Mutating a minibinder against a Streptomyces phage tail assembly protein

Target, a phage tail assembly protein from an unclassified Streptomyces (possibly one domain of it): MASFTLDNIRAAADAKYGSTDIEVDEKTTVHLLNPLRLPKEKRDQLVALQDKMDDDGADQEKVISDALRLVADHPKKAEALLTAVGGDLAVLAQIFETYGKGSQVGEASASAA

Starting binder, 81 residues: SSSSEREREIILLFIQLIILFIFFPLIAQQFDAERLRRVLARAEEEEEEEDEEEDEDERLLRRQYRRYLRAMRRYEAAVSD

Co-folded model of the target and the binder:
């Protein structure tokens, strides 16, 4: 007999499709949500945002910042993170690299656990 | 020329590639393997002719994959020299 509680199923999903959590300060932790756990509205906006990335006239830093805003669990937390980063592209690159590795589903999350 | 400006461009391309890689599955998961292969094969073609039978999801996927290929080529050129 195989019966699973909803709590056990949620815990498995949290472990496998976990967020990337960044402590901005002692009171603020921003959770960058796994793309598969984003609401459809946010997923659609991310798809639309990608149209801007290849535009020669685009403000690429703004597009990158907007992507971060869309995946964060709360808009005010995203703004706090972006303010703390202060436009440091090396820090942004590390954030996205960490987020990308964690979002590659299962394997990276299992390693982190 | 400025090496710090080149480093900035390389970093921005790297982030762009990560973003494209992270979000490509959100578009592609709607497709079965055969349909996906067909759309990606068309995306690698040099011609600009749009397929009149192509729906909006296929057009979006083709466009995004072409963006990925272009960004990858730019990144490889910048890193190699």
């Amino acid at each position: 007999m195989a019966s699973f509680t909803l709590d056990n199923i949620r815990a498995a999903a949290d472990a496998k499709y976990g967020s990337t959590d960044i402590e901005v300060d002692e009171k603020t932790t921003v959770h960058l949500l796994n793309p598969l756990r984003l609401p459809k509205e946010k997923r659609d906006q991310l798809v639309a945002l990608q149209d801007k990335m290849d535009d020669d006239g685009a403000d690429q830093e703004k597009v990158i910042s907007d992507a971060l805003r869309l995946v964060a669990d709360h808009p005010k937390k995203a703004e706090a993170l972006l303010t703390a980063v202060g436009g440091d592209l090396a820090v942004l690159a590390q954030i996205f690299e960490t987020y990308g590795k964690g979002s590659q589903v299962g394997e990276a999350s299992a390693s982190a656990a | 020329s400025s090496s710090s400006e080149r480093e900035r461009e390389i970093i921005l391309l790297f982030i762009q590639l990560i973003i494209l890689f992270i979000f490509f599955p959100l578009i592609a998961q709607q497709f079965d393997a055969e349909r996906l292969r067909r759309v990606l094969a068309r995306a690698e073609e040099e011609e600009e002719e749009e397929d009149e039978e192509e729906d909006e999801d296929e057009r979006l996927l083709r466009r995004q994959y072409r963006r990925y290929l272009r960004a990858m080529r730019r990144y490889e050129a910048a890193v190699s020299d």

The target's site was mostly helical, with a hydrophobic stretch including P35, L46, V47, M53, I64, L89 and F96, and acids such as D51, D54, E61 and E97 alongside. The binder laid its first helix along this stretch and reached the D51/D54 side with its third. All structures and binding outcomes here were computed, and none has been measured. Each design was made from the current lead, initially the starting binder.

The first design combined I11D and I19N. Binder I11 had touched target L89, and I19 had touched target I64 and F96. Of the two sequences, the current lead was by far the better predicted binder. The variant could not be placed reliably, probably because polar groups are costly to bury against hydrophobic partners, though either mutation could have been responsible.

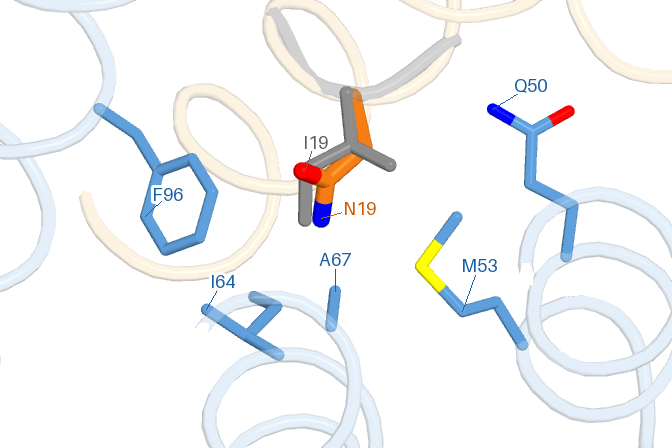
I19N near target M53, I64 and F96, with the old side chain gray, the new one orange and target residues blue. Each close-up shows one of several predicted models, with close polar atoms joined by dashes; the text follows the consensus of the predictions, so the two can differ.

Next came I15L with R67D. I15 had sat among target I64, L92, A93 and F96, while R67 had a salt bridge to target D51 and touched D54. Predicted association was strongly disfavored relative to the current lead. Again no trustworthy pose emerged. An aspartate facing two aspartates should be repelled, but leucine may also have fitted poorly.

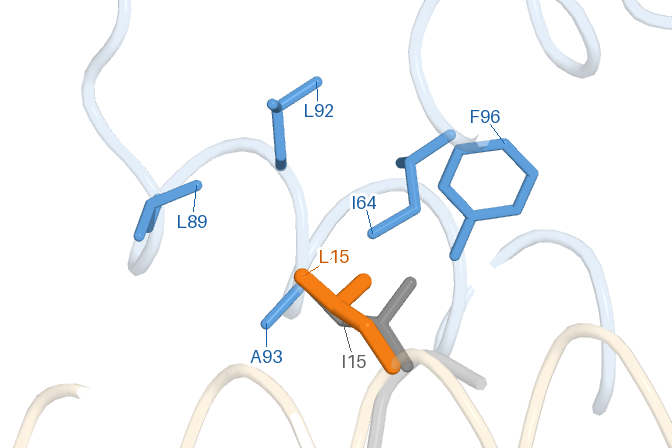
I15L among target I64, L92, A93 and F96.

F23I replaced a ring that had rested on target P35 and L46. In silico, affinity improved, and this became the current lead. The isoleucine kept target L46 and exchanged P35 for V47, suggesting that a compact, branched side chain suited that aliphatic patch better.

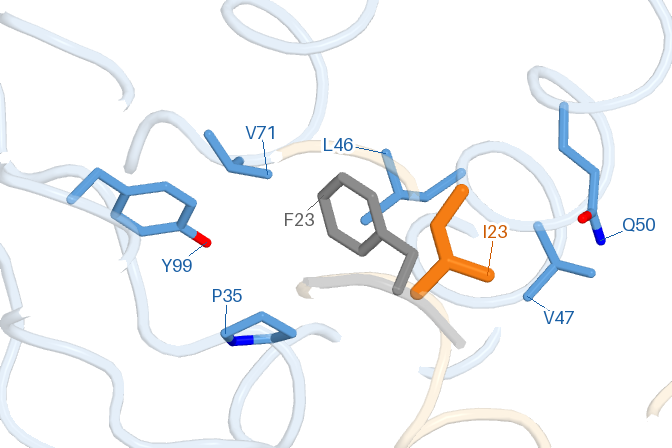
F23I near target P35, L46 and V47.

L12R changed a leucine touching target Q60 and L89. The current lead was predicted to be much the better binder. Arginine hydrogen-bonded to target Q60 but lost L89, so the new bond apparently could not pay for the missing hydrophobic contact.

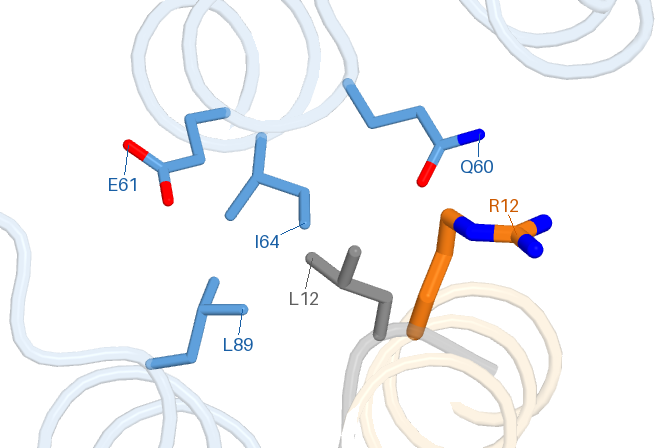
L12R beside target Q60, E61 and L89.

F14Y and L20Y went in together. F14 had contacted target A93 and E97, and L20 target M53. Modelled association was on par with the current lead, so neither was kept. Y14 hydrogen-bonded to target E97 but lost A93, while Y20 reached target Q50 as well as M53. The new contacts brought no evident net benefit.

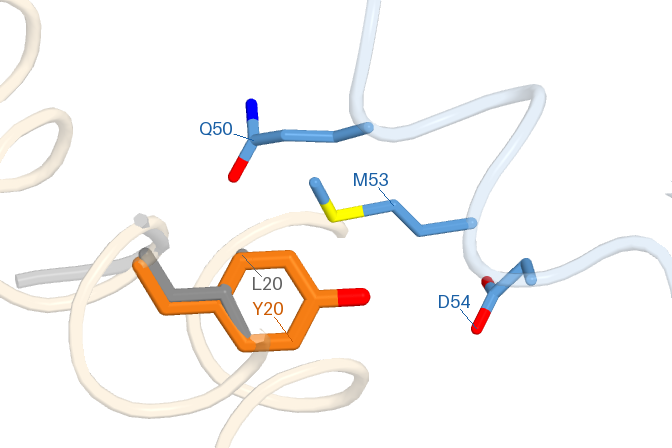
L20Y beside target Q50, M53 and D54.

I15E altered the isoleucine lying among target I64, L92, A93 and F96. Computed affinity declined sharply, and the model found no dependable pose. Burying a carboxylate in such a nonpolar pocket was the likely problem.

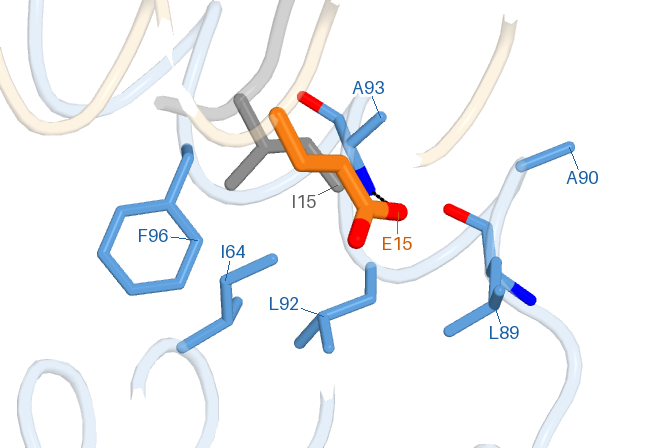
I15E among target I64, L92, A93 and F96.

F21E and P25Y followed, at positions that had touched target G106 and V105, respectively. The variant was the better predicted binder and became the current lead. E21 only grazed target V105, whereas Y25 spread over target P35, L36, V105 and A108. The ring's wider coverage, or the removal of a proline from the helix, could explain the gain, but neither mutation was tested alone.

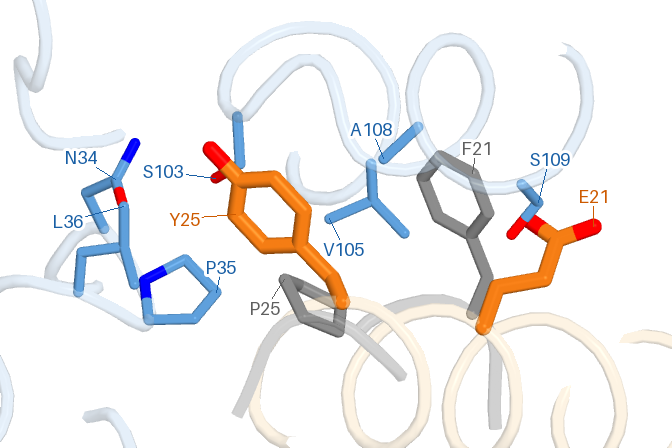
P25Y and F21E near target P35, L36, V105 and A108.

L26I changed a leucine lying against target P35 and R43. Predicted association matched the current lead, which stayed. Isoleucine kept both contacts, so either shape seemed acceptable.

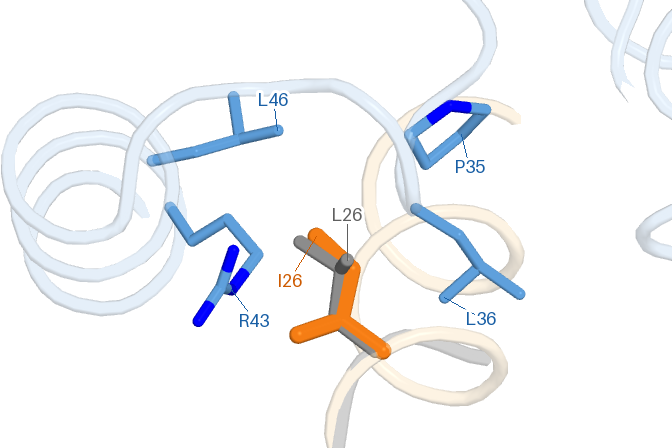
L26I beside target P35 and R43.

I27F was paired with R67P. I27 had touched target V47, and R67 had hydrogen bonds to target Q50 and salt bridges to D51 and D54. In silico, affinity declined. F27 still reached target V47, but P67 only brushed Q50. The lost polar network and a proline in the third helix were plausible causes, without ruling out the phenylalanine.

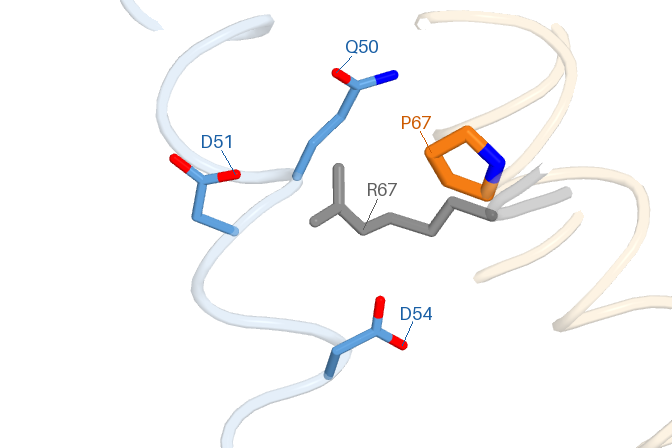
R67P facing target Q50, D51 and D54.

I11Y and L60S replaced residues touching target L89 and V47, respectively. Neither the variant nor the current lead was the better predicted binder, so the lead stood. Y11 extended across target L89, A90 and A93, while S60 had no consistent partner. Either both changes mattered little or a gain offset a loss.

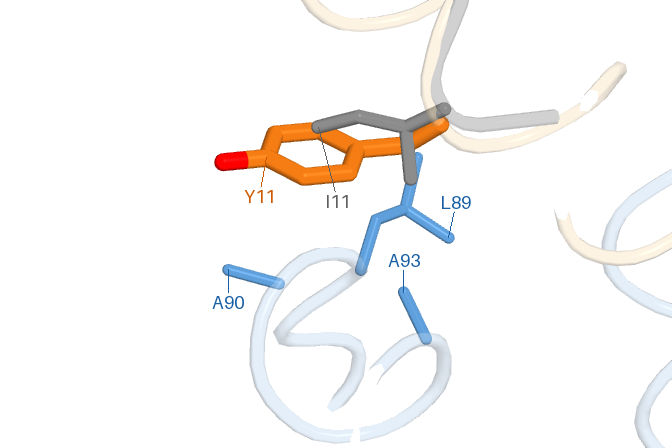
I11Y near target L89, A90 and A93.

I22M came with L60I. I22 had contacted target P35 and Y99, and L60 target V47. Modelled association was level with the current lead, and the pair was dropped. Methionine added target L46, V71 and V105, while I60 lost its hold on the target. Two neutral designs lacking that contact suggested that binder position 60 contributed little.

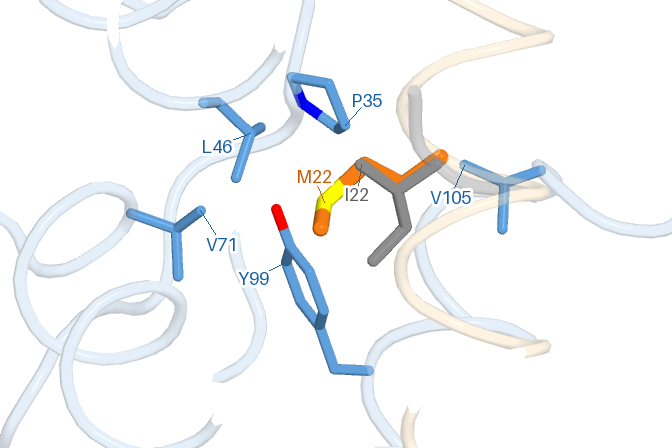
I22M among target P35, L46, V71, Y99 and V105.

S4E changed a serine with no lasting contact to the target. Computed affinity was about the same, and the mutation was not kept. Glutamate found no partner either, as fits a position outside the interface.

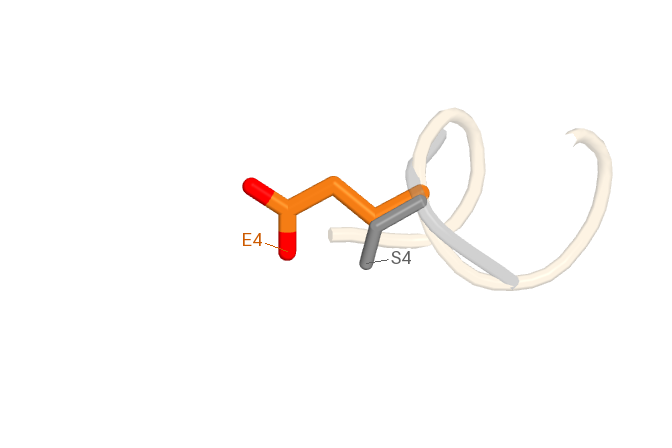
S4E, with no target residue close enough to be drawn.

E21L was combined with R67N. E21 had grazed target V105, and R67 had engaged target Q50, D51 and D54. The current lead was the better predicted binder. L21 remained marginal, and N67 kept a hydrogen bond to target Q50 but neither salt bridge. Binder R74 picked up target D54, apparently without making up the loss. The missing arginine was the likelier cause, though it was not isolated.

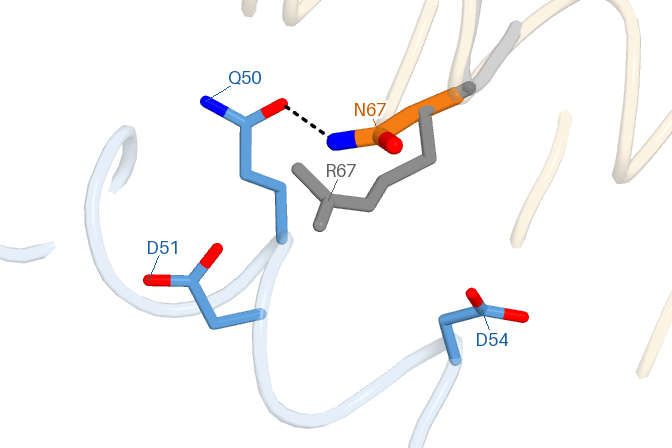
R67N facing target Q50, D51 and D54.

E21D shortened that same glutamate near target V105. Predicted association was on par with the current lead, so E21 stayed. Aspartate touched target V105 and hydrogen-bonded to S109, contacts perhaps too peripheral to matter.

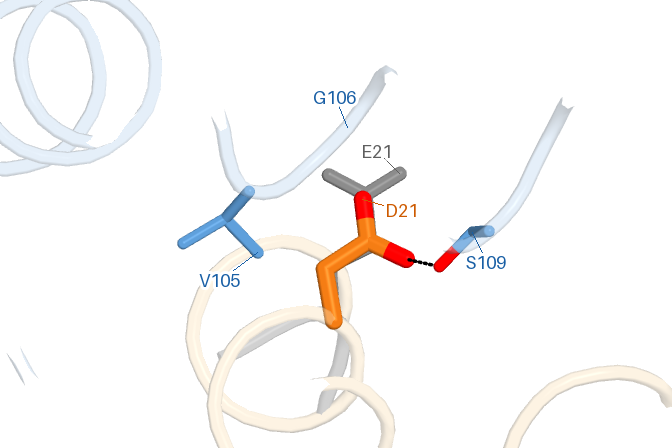
E21D near target V105, G106 and S109.

F14K and F24Q removed two rings. F14 had touched target A93 and E97, while F24 had no regular partner. In silico, affinity was essentially unchanged, and the current lead remained. K14 formed no persistent contact, even with target E97, and Q24 just skimmed target S109. Neither ring appeared essential.

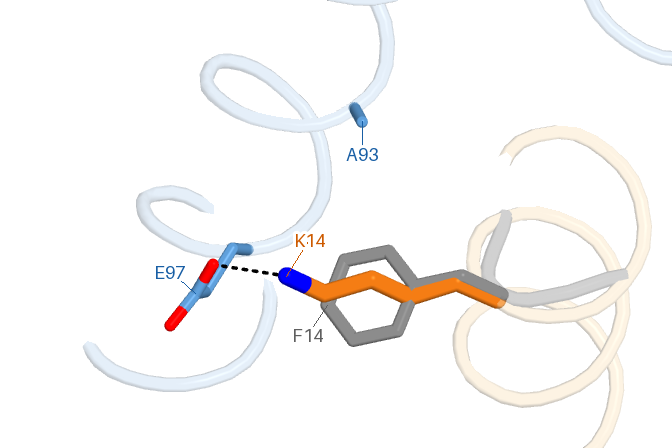
F14K near target A93 and E97.

F14Y returned, this time with Q64T. F14 had lain against target A93 and E97, and binder Q64 against target Q50. The variant was the better predicted binder and became the current lead. Y14 kept target A93 and hydrogen-bonded to E97, while T64 both touched and hydrogen-bonded to target Q50. These bonds may have helped, but the credit could not be divided, and F14Y had earlier been part of a neutral pair.

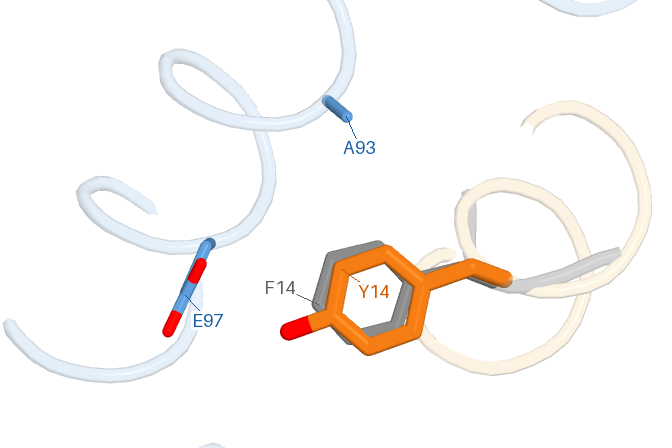
F14Y near target A93 and E97.

L20Y was then tried alone, replacing the leucine against target M53. Modelled association was on par with the current lead, so it was not kept. Tyrosine added target Q50, but binder I22 and Y25 shifted their contacts, both losing target V105. The changes may simply have balanced out.

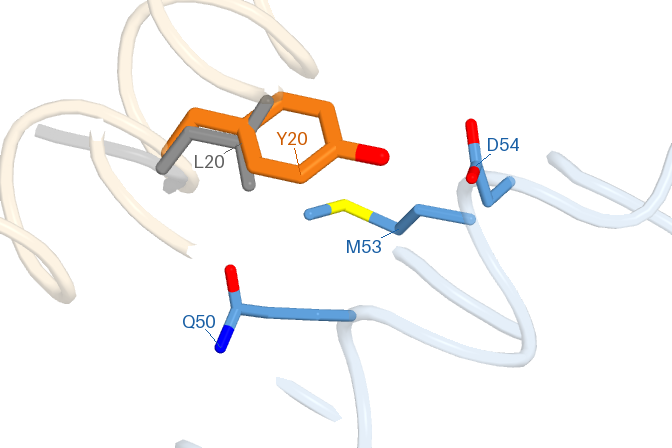
L20Y beside target Q50, M53 and D54.

The best design overall carried F14Y, F21E, F23I, P25Y and Q64T. It had a confidently modelled interface and was predicted to bind far better than the start.

Its sequence: SSSSEREREIILLYIQLIILEIIFYLIAQQFDAERLRRVLARAEEEEEEEDEEEDEDERLLRRTYRRYLRAMRRYEAAVSD

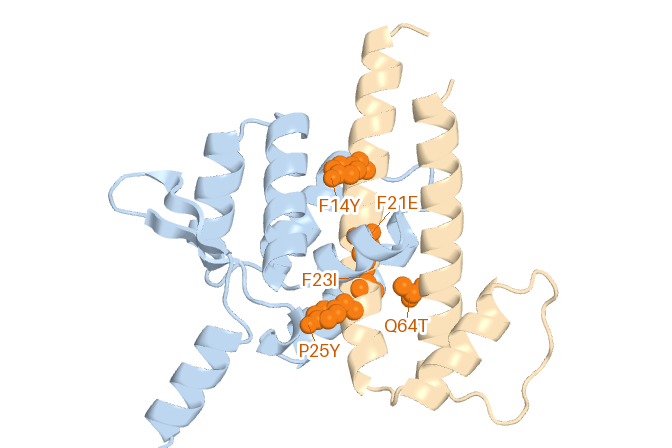
The final complex, with the target pale blue, the binder pale orange and side chains that differ from the start as orange spheres.

For this target, the predictions favor a binder helix with a continuous hydrophobic face: L12 against target L89, I15 and I19 around target I64 and F96, and isoleucine rather than phenylalanine at 23 against target L46 and V47. Binder positions 11, 20, 22 and 26 accepted the other hydrophobic or aromatic side chains tried, without a net gain. Y25 over target P35 and L36, Y14 near target E97 and T64 near target Q50 also belong to the favored design, though each arrived as half of a pair.

On the third helix, the predictions favor keeping R67 opposite target D51 and D54, since every design that replaced it fared worse, albeit always with a second mutation. They argue against charge at binder positions 12 and 15 and against making 11 and 19 polar together. Extra contacts alone often brought no predicted benefit, least surprisingly at the edge of the site.